# Side-chain changes in a minibinder against a Mucilaginibacter response regulator receiver domain

The target is a response regulator receiver domain-containing protein from Mucilaginibacter.

Target sequence: MDQKNITSNILVIDDGEIDNIIFEKVVKRVMSNSNIDACYDAKSAIDKLMHISNTAPHLFPDYIFLDLTMPVMDGWDFLDEFRRLNIDPLKQSKIYLLSSSISIKDINRSRMNPLVFDFISKPMNRQKAEAIFEVS

Starting binder sequence: MSLREKRAAKLQKKLLKKQLKKSKNPFNRKIIRQIIAMLDDPNVPLEFAVNYLEALEIYTKRHGDPDAKGLGKIRKKVDKVLASPENQ

A model of the two together, with the target as the first chain:
Amino acid sequence: MDQKNITSNILVIDDGEIDNIIFEKVVKRVMSNSNIDACYDAKSAIDKLMHISNTAPHLFPDYIFLDLTMPVMDGWDFLDEFRRLNIDPLKQSKIYLLSSSISIKDINRSRMNPLVFDFISKPMNRQKAEAIFEVS
Amino acid sequence: MSLREKRAAKLQKKLLKKQLKKSKNPFNRKIIRQIIAMLDDPNVPLEFAVNYLEALEIYTKRHGDPDAKGLGKIRKKVDKVLASPENQ
């Protein structure tokens, strides 16, 4: 009854199953009352988000974690399509970029993209998750 | 790195090298080699290597892979060292 804003909806978009398993395990431990979903490619993620936006907007992710390196449609392509389709007009989601390497070029590019909340190196770990999800 | 963590890292590396010799799955071998490389890199926290080991165990169980049993034994032994009292 008194938990109206408790459950966080979290989407991770990463073609690597090992990385998704690490993400889910680590994040669930920090955010035990969360719904964590995974997409293994950018196109399916776009389709899912469009569907949620149109049919059940209260289930739209509060957090999107997006791998930069994916085949066919990479993380930057995802961000372009996300913006072009106006998927999140109410700006409900914080979009975090994930990368296996820390590139100055990628960091600078992320800082210039208004959709990107922050840039996080892979793998996800407890310290990073605690920093992201702690209530201020 | 603590003495406990140094012992856990040494044990994890030793057992993963043995598992690598047994593993027939190219993907599993790739991940095992990556974990070993993490354990050899002083700039990489042990937590990363432990998290990858746990994830590979989960992955191999999900896919019915024969490596799952050996990986589970490694994870349990590493967990025991990390949970033990600190010794000099």

All structures here are computer models, and every effect on binding is predicted from them rather than measured.

## Along binder helix 3

Round 1. Carrying F48→M/R62→E/H63→Y, the binder is predicted to attach to the target far less firmly. In the starting design, the first parent sequence, binder F48 rests against target P123 and N125. At the other end of helix 3, R62 forms a salt bridge with target E17 and lies against I21, while H63 hydrogen-bonds to the same glutamate. The variant has no reliable pose. Placing a carboxylate beside E17 plausibly turns attraction into repulsion, but the three changes cannot be separated.

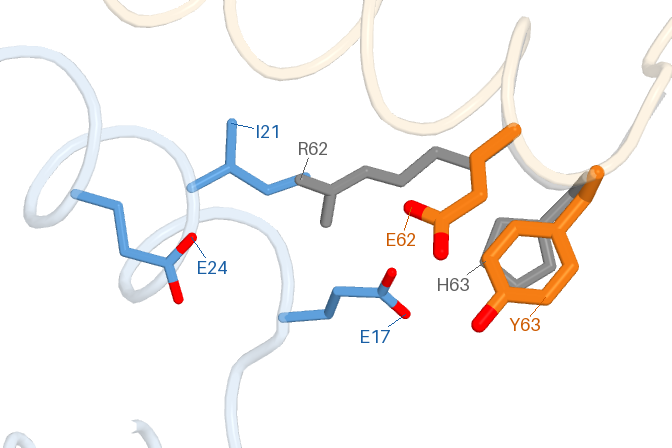
R62→E and H63→Y are overlaid on the parent pose near target E17, I21 and E24, with old side chains in gray, new ones in orange and target residues in blue. Only one of the repeated predictions is pictured each time, with dashes for its possible hydrogen bonds; a bond that most other predictions lack is treated as absent in the text.

Round 2. Judged against the parent sequence, A55→W confers greatly diminished predicted binding. Binder A55, midway along helix 3, fits its methyl group against target I21 and I22. With tryptophan, the model cannot place the binder with confidence. The likely reason is steric: the helices approach closely here, leaving little room for an indole ring.

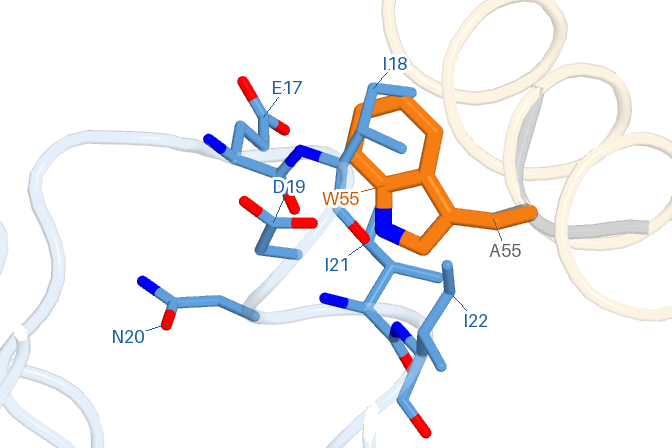
A55→W is overlaid on the parent pose beside target residues E17 through I22.

Round 3. Computationally, the binder carrying N51→D binds comparably to the parent sequence. Binder N51 only grazes target I22, K25 and V26, whereas aspartate forms a salt bridge with K25. The new pair may do no more than repay the cost of drawing charged groups out of water. The parent keeps N51.

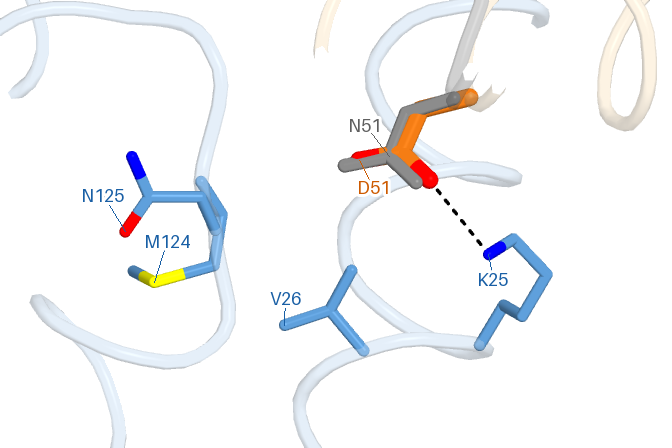
N51→D is shown with target K25, V26, M124 and N125.

Round 4. H63→P in the binder sharply weakens predicted binding. The hydrogen bond from H63 to target E17 is no longer possible, and no dependable pose emerges. Proline also lacks the backbone NH used in helical hydrogen bonding, so the loss could reflect a distorted end of helix 3 as well as the missing side chain.

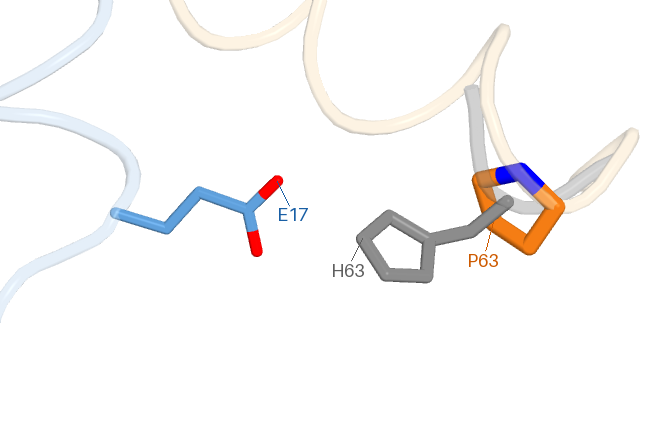
H63→P is overlaid on the parent pose next to target E17.

Round 5. Carrying I58→D/H63→R, the modelled complex appears much less stable than that of the parent sequence. Binder I58 normally covers target I21, and H63 engages E17; the variant's placement is uncertain. Arginine could in principle pair with E17, which makes a charged aspartate against hydrophobic I21 the more obvious suspect, although neither change is tested alone.

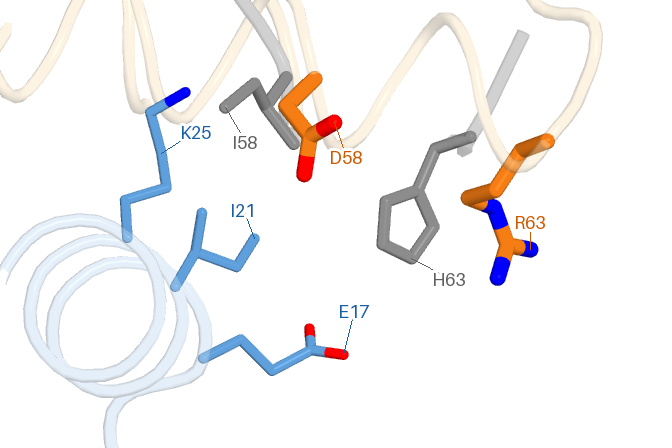
I58→D and H63→R are shown with target E17, I21 and K25.

## Opposite the target's isoleucines and P123 loop

Round 6. Y52→K/D79→N is a predicted gain for binding. Binder Y52 contacts target I18, I22 and P123 and hydrogen-bonds to D19. Lysine keeps only the isoleucine contacts, presumably through its methylene groups, while binder R62 gains a salt bridge to target E24. Position 79, in helix 4, makes no lasting contact as either residue. A slimmer side chain at 52 may let the helix settle better, and both changes add net positive charge against an acidic stretch of the target. Neither can take sole credit, and both enter the parent sequence.

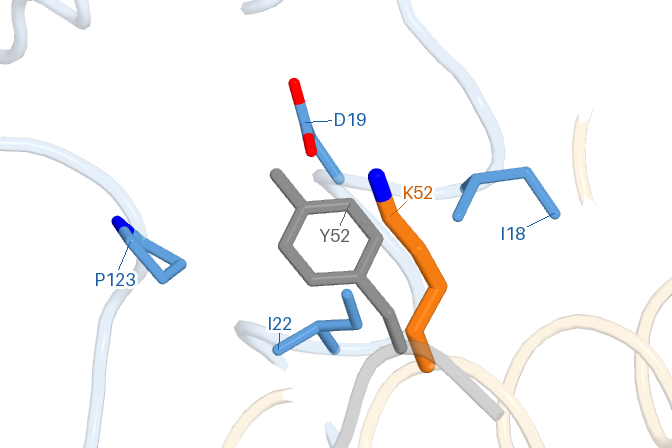
Y52→K is shown with target I18, D19, I22 and P123.

Round 7. Carrying F27→M/E54→R/I58→Q, the binder is expected to attach far less firmly. In the parent, F27 reaches from helix 2 to target I18, I58 lies against target I21 and K25, and E54 just brushes target R29. The variant finds no convincing position. It loses an aromatic ring, puts a polar amide against I21 and brings positive charge near K25 and R29, any of which could contribute.

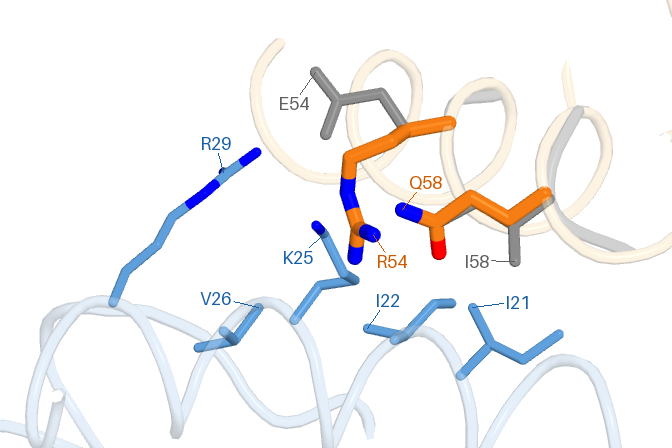
I58→Q and E54→R are overlaid on the parent pose near target I21, I22, K25, V26 and R29.

Round 8. Relative to the parent sequence, F48→T confers improved predicted binding. Binder F48 leans on target P123 and N125, whereas threonine makes only slight contact with P123. The contacts alone do not explain the gain; a large hydrophobic ring may simply be a poor match for this partly polar loop. T48 is carried forward.

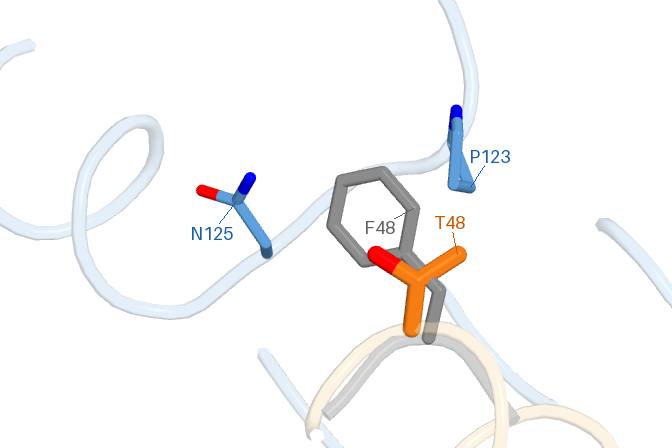
F48→T is shown with target P123 and N125.

Round 9. In the calculations, the binder carrying E54→N/I58→V compares very unfavorably with the parent sequence. In this parent, binder E54 lies along target K25 and forms salt bridges with it and R29, while I58 meets I21 and K25. No trustworthy pose remains. Asparagine removes the charge and valine shortens the hydrophobic reach, so two modest changes may together loosen the hold around K25.

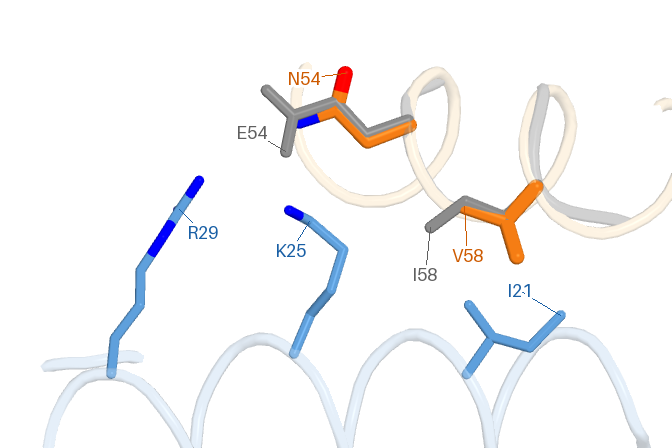
E54→N and I58→V are overlaid on the parent pose near target I21, K25 and R29.

Round 10. N51→I/A55→P/Y59→R in the binder greatly weakens computed binding. Binder N51 is only loosely engaged, but A55 sits against target I21 and I22, and the Y59 ring covers target E17 and I18. The variant cannot be positioned reliably. A proline in the middle of the binding helix probably disrupts it, which would mask whatever the other changes do.

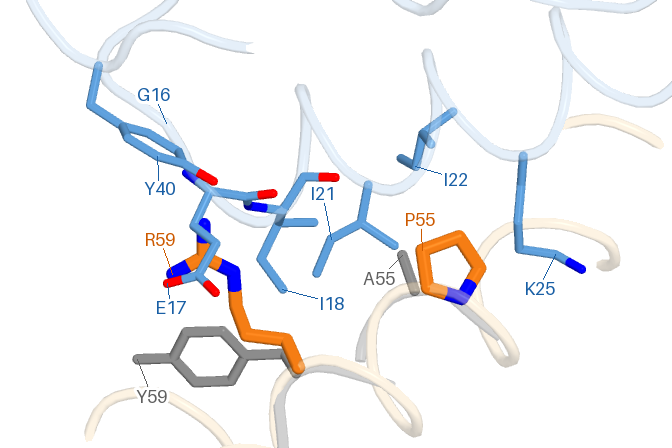
Y59→R and A55→P are overlaid on the parent pose near target residues including E17, I18, I21 and I22.

## The binder loop and the flanks of helix 3

Round 11. Carrying S23→T, the modelled complex appears as stable as that of the parent sequence. Binder position 23 lies in the loop before helix 2, and neither residue holds a contact with the target, consistent with an added methyl group making little difference. S23 stays.

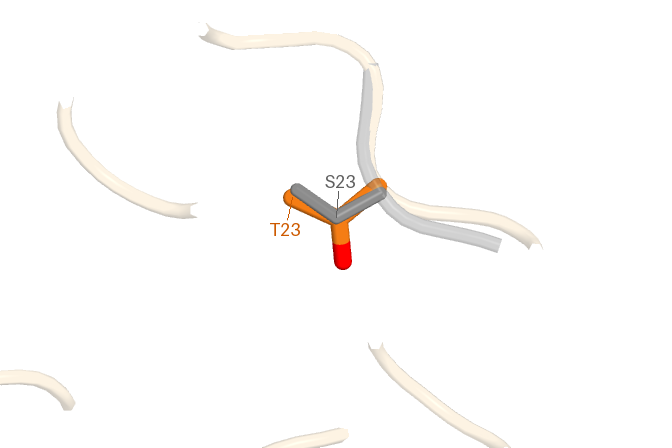
S23→T is shown with no target residue close enough to draw.

Round 12. E47→W/Y59→I is a large predicted loss for binding. Binder E47 hydrogen-bonds to the backbone of target R126, while tryptophan makes no sustained contact. I59 keeps the tyrosine's contacts with target E17 and I18 and adds I21, but binder A55 shifts from target I22 to I18. This suggests that the helix slips, whether through release of its anchor at R126, the altered shape at 59, or both.

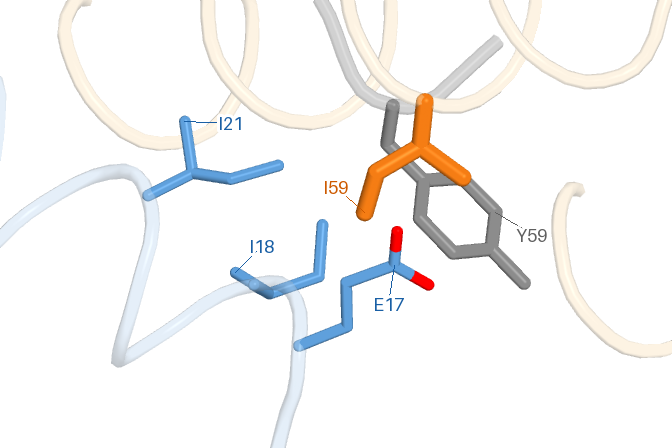
Y59→I is shown with target E17, I18 and I21.

Round 13. Carrying E54→Y/I58→N/R62→K, the binder is predicted to hold the target much less firmly. In the parent, E54 pairs with target K25 and R29, I58 covers I21 and K25, and R62 bridges to E17 and E24 while touching I21. The variant's pose is unresolved. Tyrosine lacks the negative charge, asparagine is polar, and lysine is less able than arginine to span two carboxylates, so the loss may be shared.

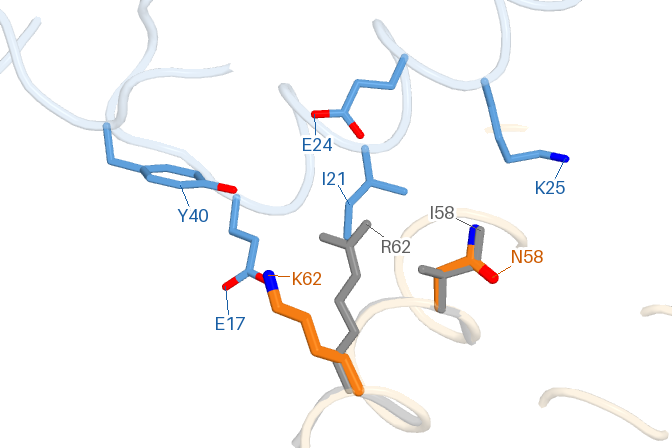
R62→K and I58→N are overlaid on the parent pose near target E17, I21, E24, K25 and Y40.

## The N125 edge and the binder's outer surface

Round 14. Compared with the parent sequence, N25→D/Q34→E/T48→D confers improved binding in the model. Where binder T48 only skims target P123, aspartate rests against it and hydrogen-bonds to N125, suiting a loop that offers both a small nonpolar surface and an amide. Binder positions 25, in the loop, and 34, in helix 2, have no persistent target contact before or after. Position 48 is thus the likeliest source of the gain, though it is not isolated. All three changes join the parent sequence.

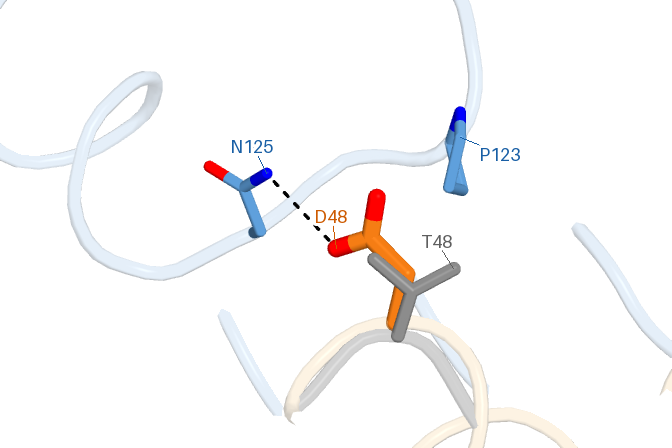
T48→D is shown with target P123 and N125.

Round 15. Computationally, the binder carrying D48→N binds about as well as the parent sequence. Asparagine preserves both the contact with target P123 and the hydrogen bond to N125. Size and hydrogen bonding therefore seem to matter more here than charge. D48 is retained.

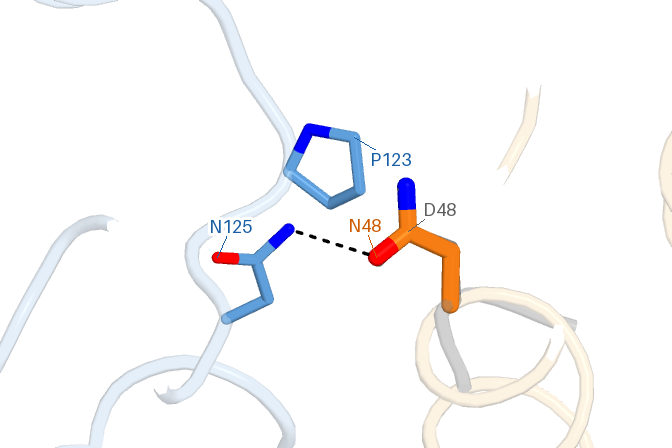
D48→N is shown with target P123 and N125.

Round 16. E54→Q in the binder leaves predicted binding essentially as it is. In the current parent, E54 makes only glancing contact with target K25, and glutamine does the same. The salt bridges seen in some earlier models thus appear dispensable in this background. The parent keeps E54.

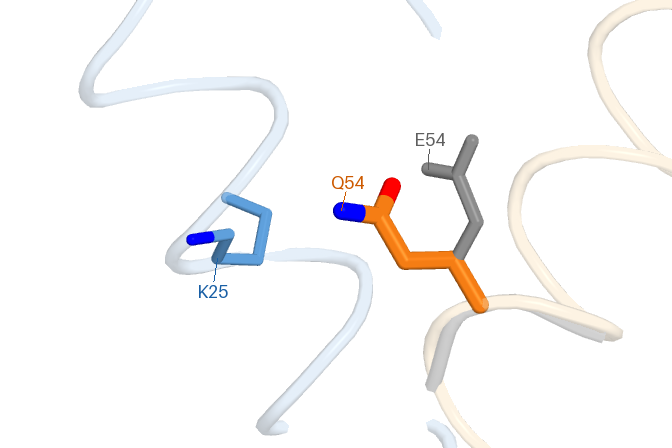
E54→Q is shown with target K25.

Round 17. Carrying A9→Q/Q12→L/K61→R, the complex appears about as stable as the parent's in the model. Binder positions 9 and 12 lie in helix 1 and position 61 in helix 3. None engages the target steadily with either side chain, which fits the neutral result. The changes are not kept.

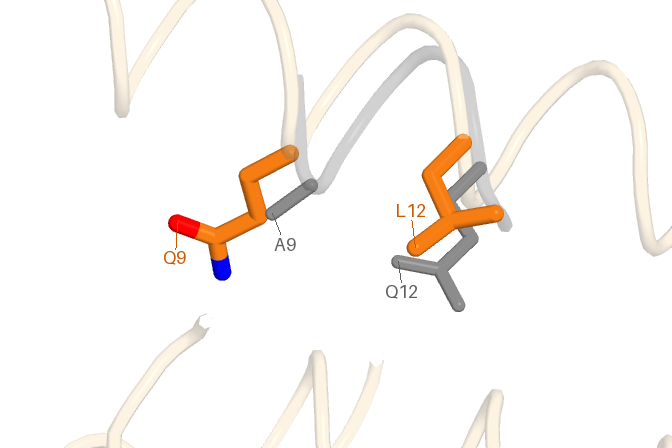
A9→Q and Q12→L are shown with no target residue near enough to draw.

## Across the central face of helix 3

Round 18. D48→H/K52→Q/R62→A is a substantial predicted loss for binding. In the parent, D48 engages target P123 and N125, K52 lies across I18 and I22, and R62 contacts E17 and I21. The model gives no credible arrangement for the variant. Alanine cannot replace the salt bridge to E17, histidine returns a ring to position 48, and glutamine offers less aliphatic surface than lysine; their separate effects are unknown.

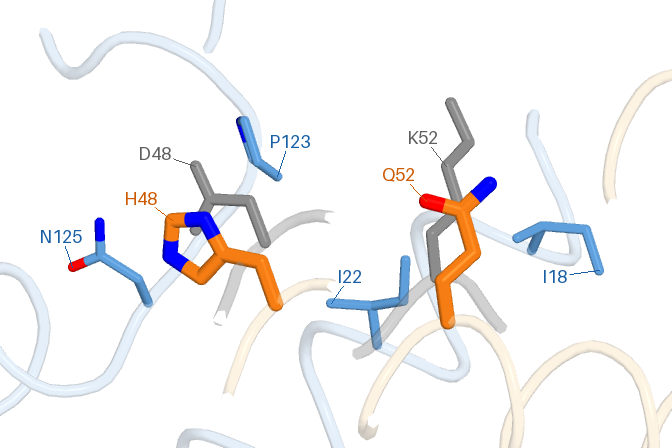
D48→H and K52→Q are shown with target I18, I22, P123 and N125.

Round 19. Carrying E47→Q/L56→W/I58→L, the binder is expected to attach less firmly. Binder E47 contacts target N125 and R126 and hydrogen-bonds to the R126 backbone, but glutamine keeps none of this. L58 only grazes target I21, whereas isoleucine sits against both I21 and K25. W56 makes fuller contact with target I18 than leucine does, yet binder K52 loses its own contact there. The added bulk seems to displace a neighbor without making up for the losses at 47 and 58.

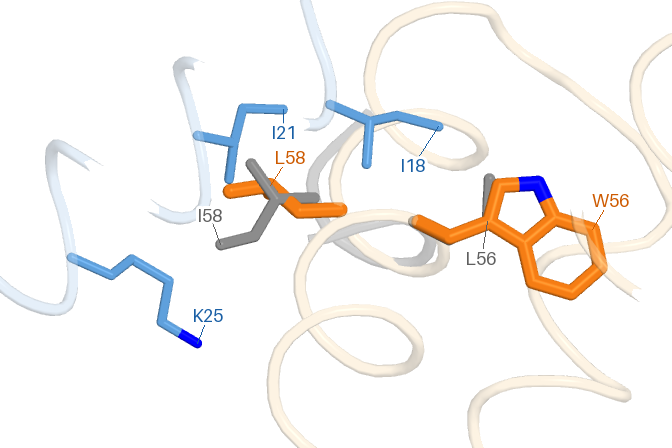
I58→L and L56→W are shown with target I18, I21 and K25.

## The resulting interface

The best design overall is that of round 14, which differs from the start by N25→D/Q34→E/F48→D/Y52→K/D79→N. Its interface is modelled with confidence, and its predicted binding is far better than that of the starting design.

Final binder sequence: MSLREKRAAKLQKKLLKKQLKKSKDPFNRKIIREIIAMLDDPNVPLEDAVNKLEALEIYTKRHGDPDAKGLGKIRKKVNKVLASPENQ

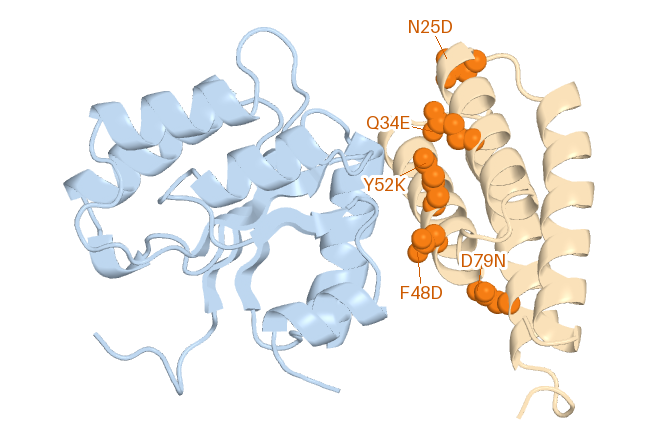
The whole final complex is shown with the target in pale blue, the binder in pale orange and side chains that differ from the start as orange spheres.

The predictions favor an unbroken binder helix laid across target I18, I21 and I22. They favor a very small side chain at binder position 55, flanked by the aliphatic stem of K52, the branched I58 and the aromatic Y59, with F27 reaching in from helix 2. Every variant that replaces I58 fares worse, even with valine or leucine, although each carries other changes too.

Polar contacts appear to secure both ends. At one, binder R62 and H63 offer a positive charge and a hydrogen bond to target E17. At the other, E47 accepts a hydrogen bond from the target R126 backbone, and a short aspartate or asparagine at 48 meets P123 and N125. An added salt bridge from position 51 to target K25 brings no predicted benefit, and the mild changes at 23 and 54 and the combination at 9, 12 and 61 are tolerated.

The predictions argue against bulk at 55, proline in helix 3 and phenylalanine at 48. Less directly, since the evidence comes from combined changes, they also argue against polar residues at 58 and against giving up the charge at 47 or 62.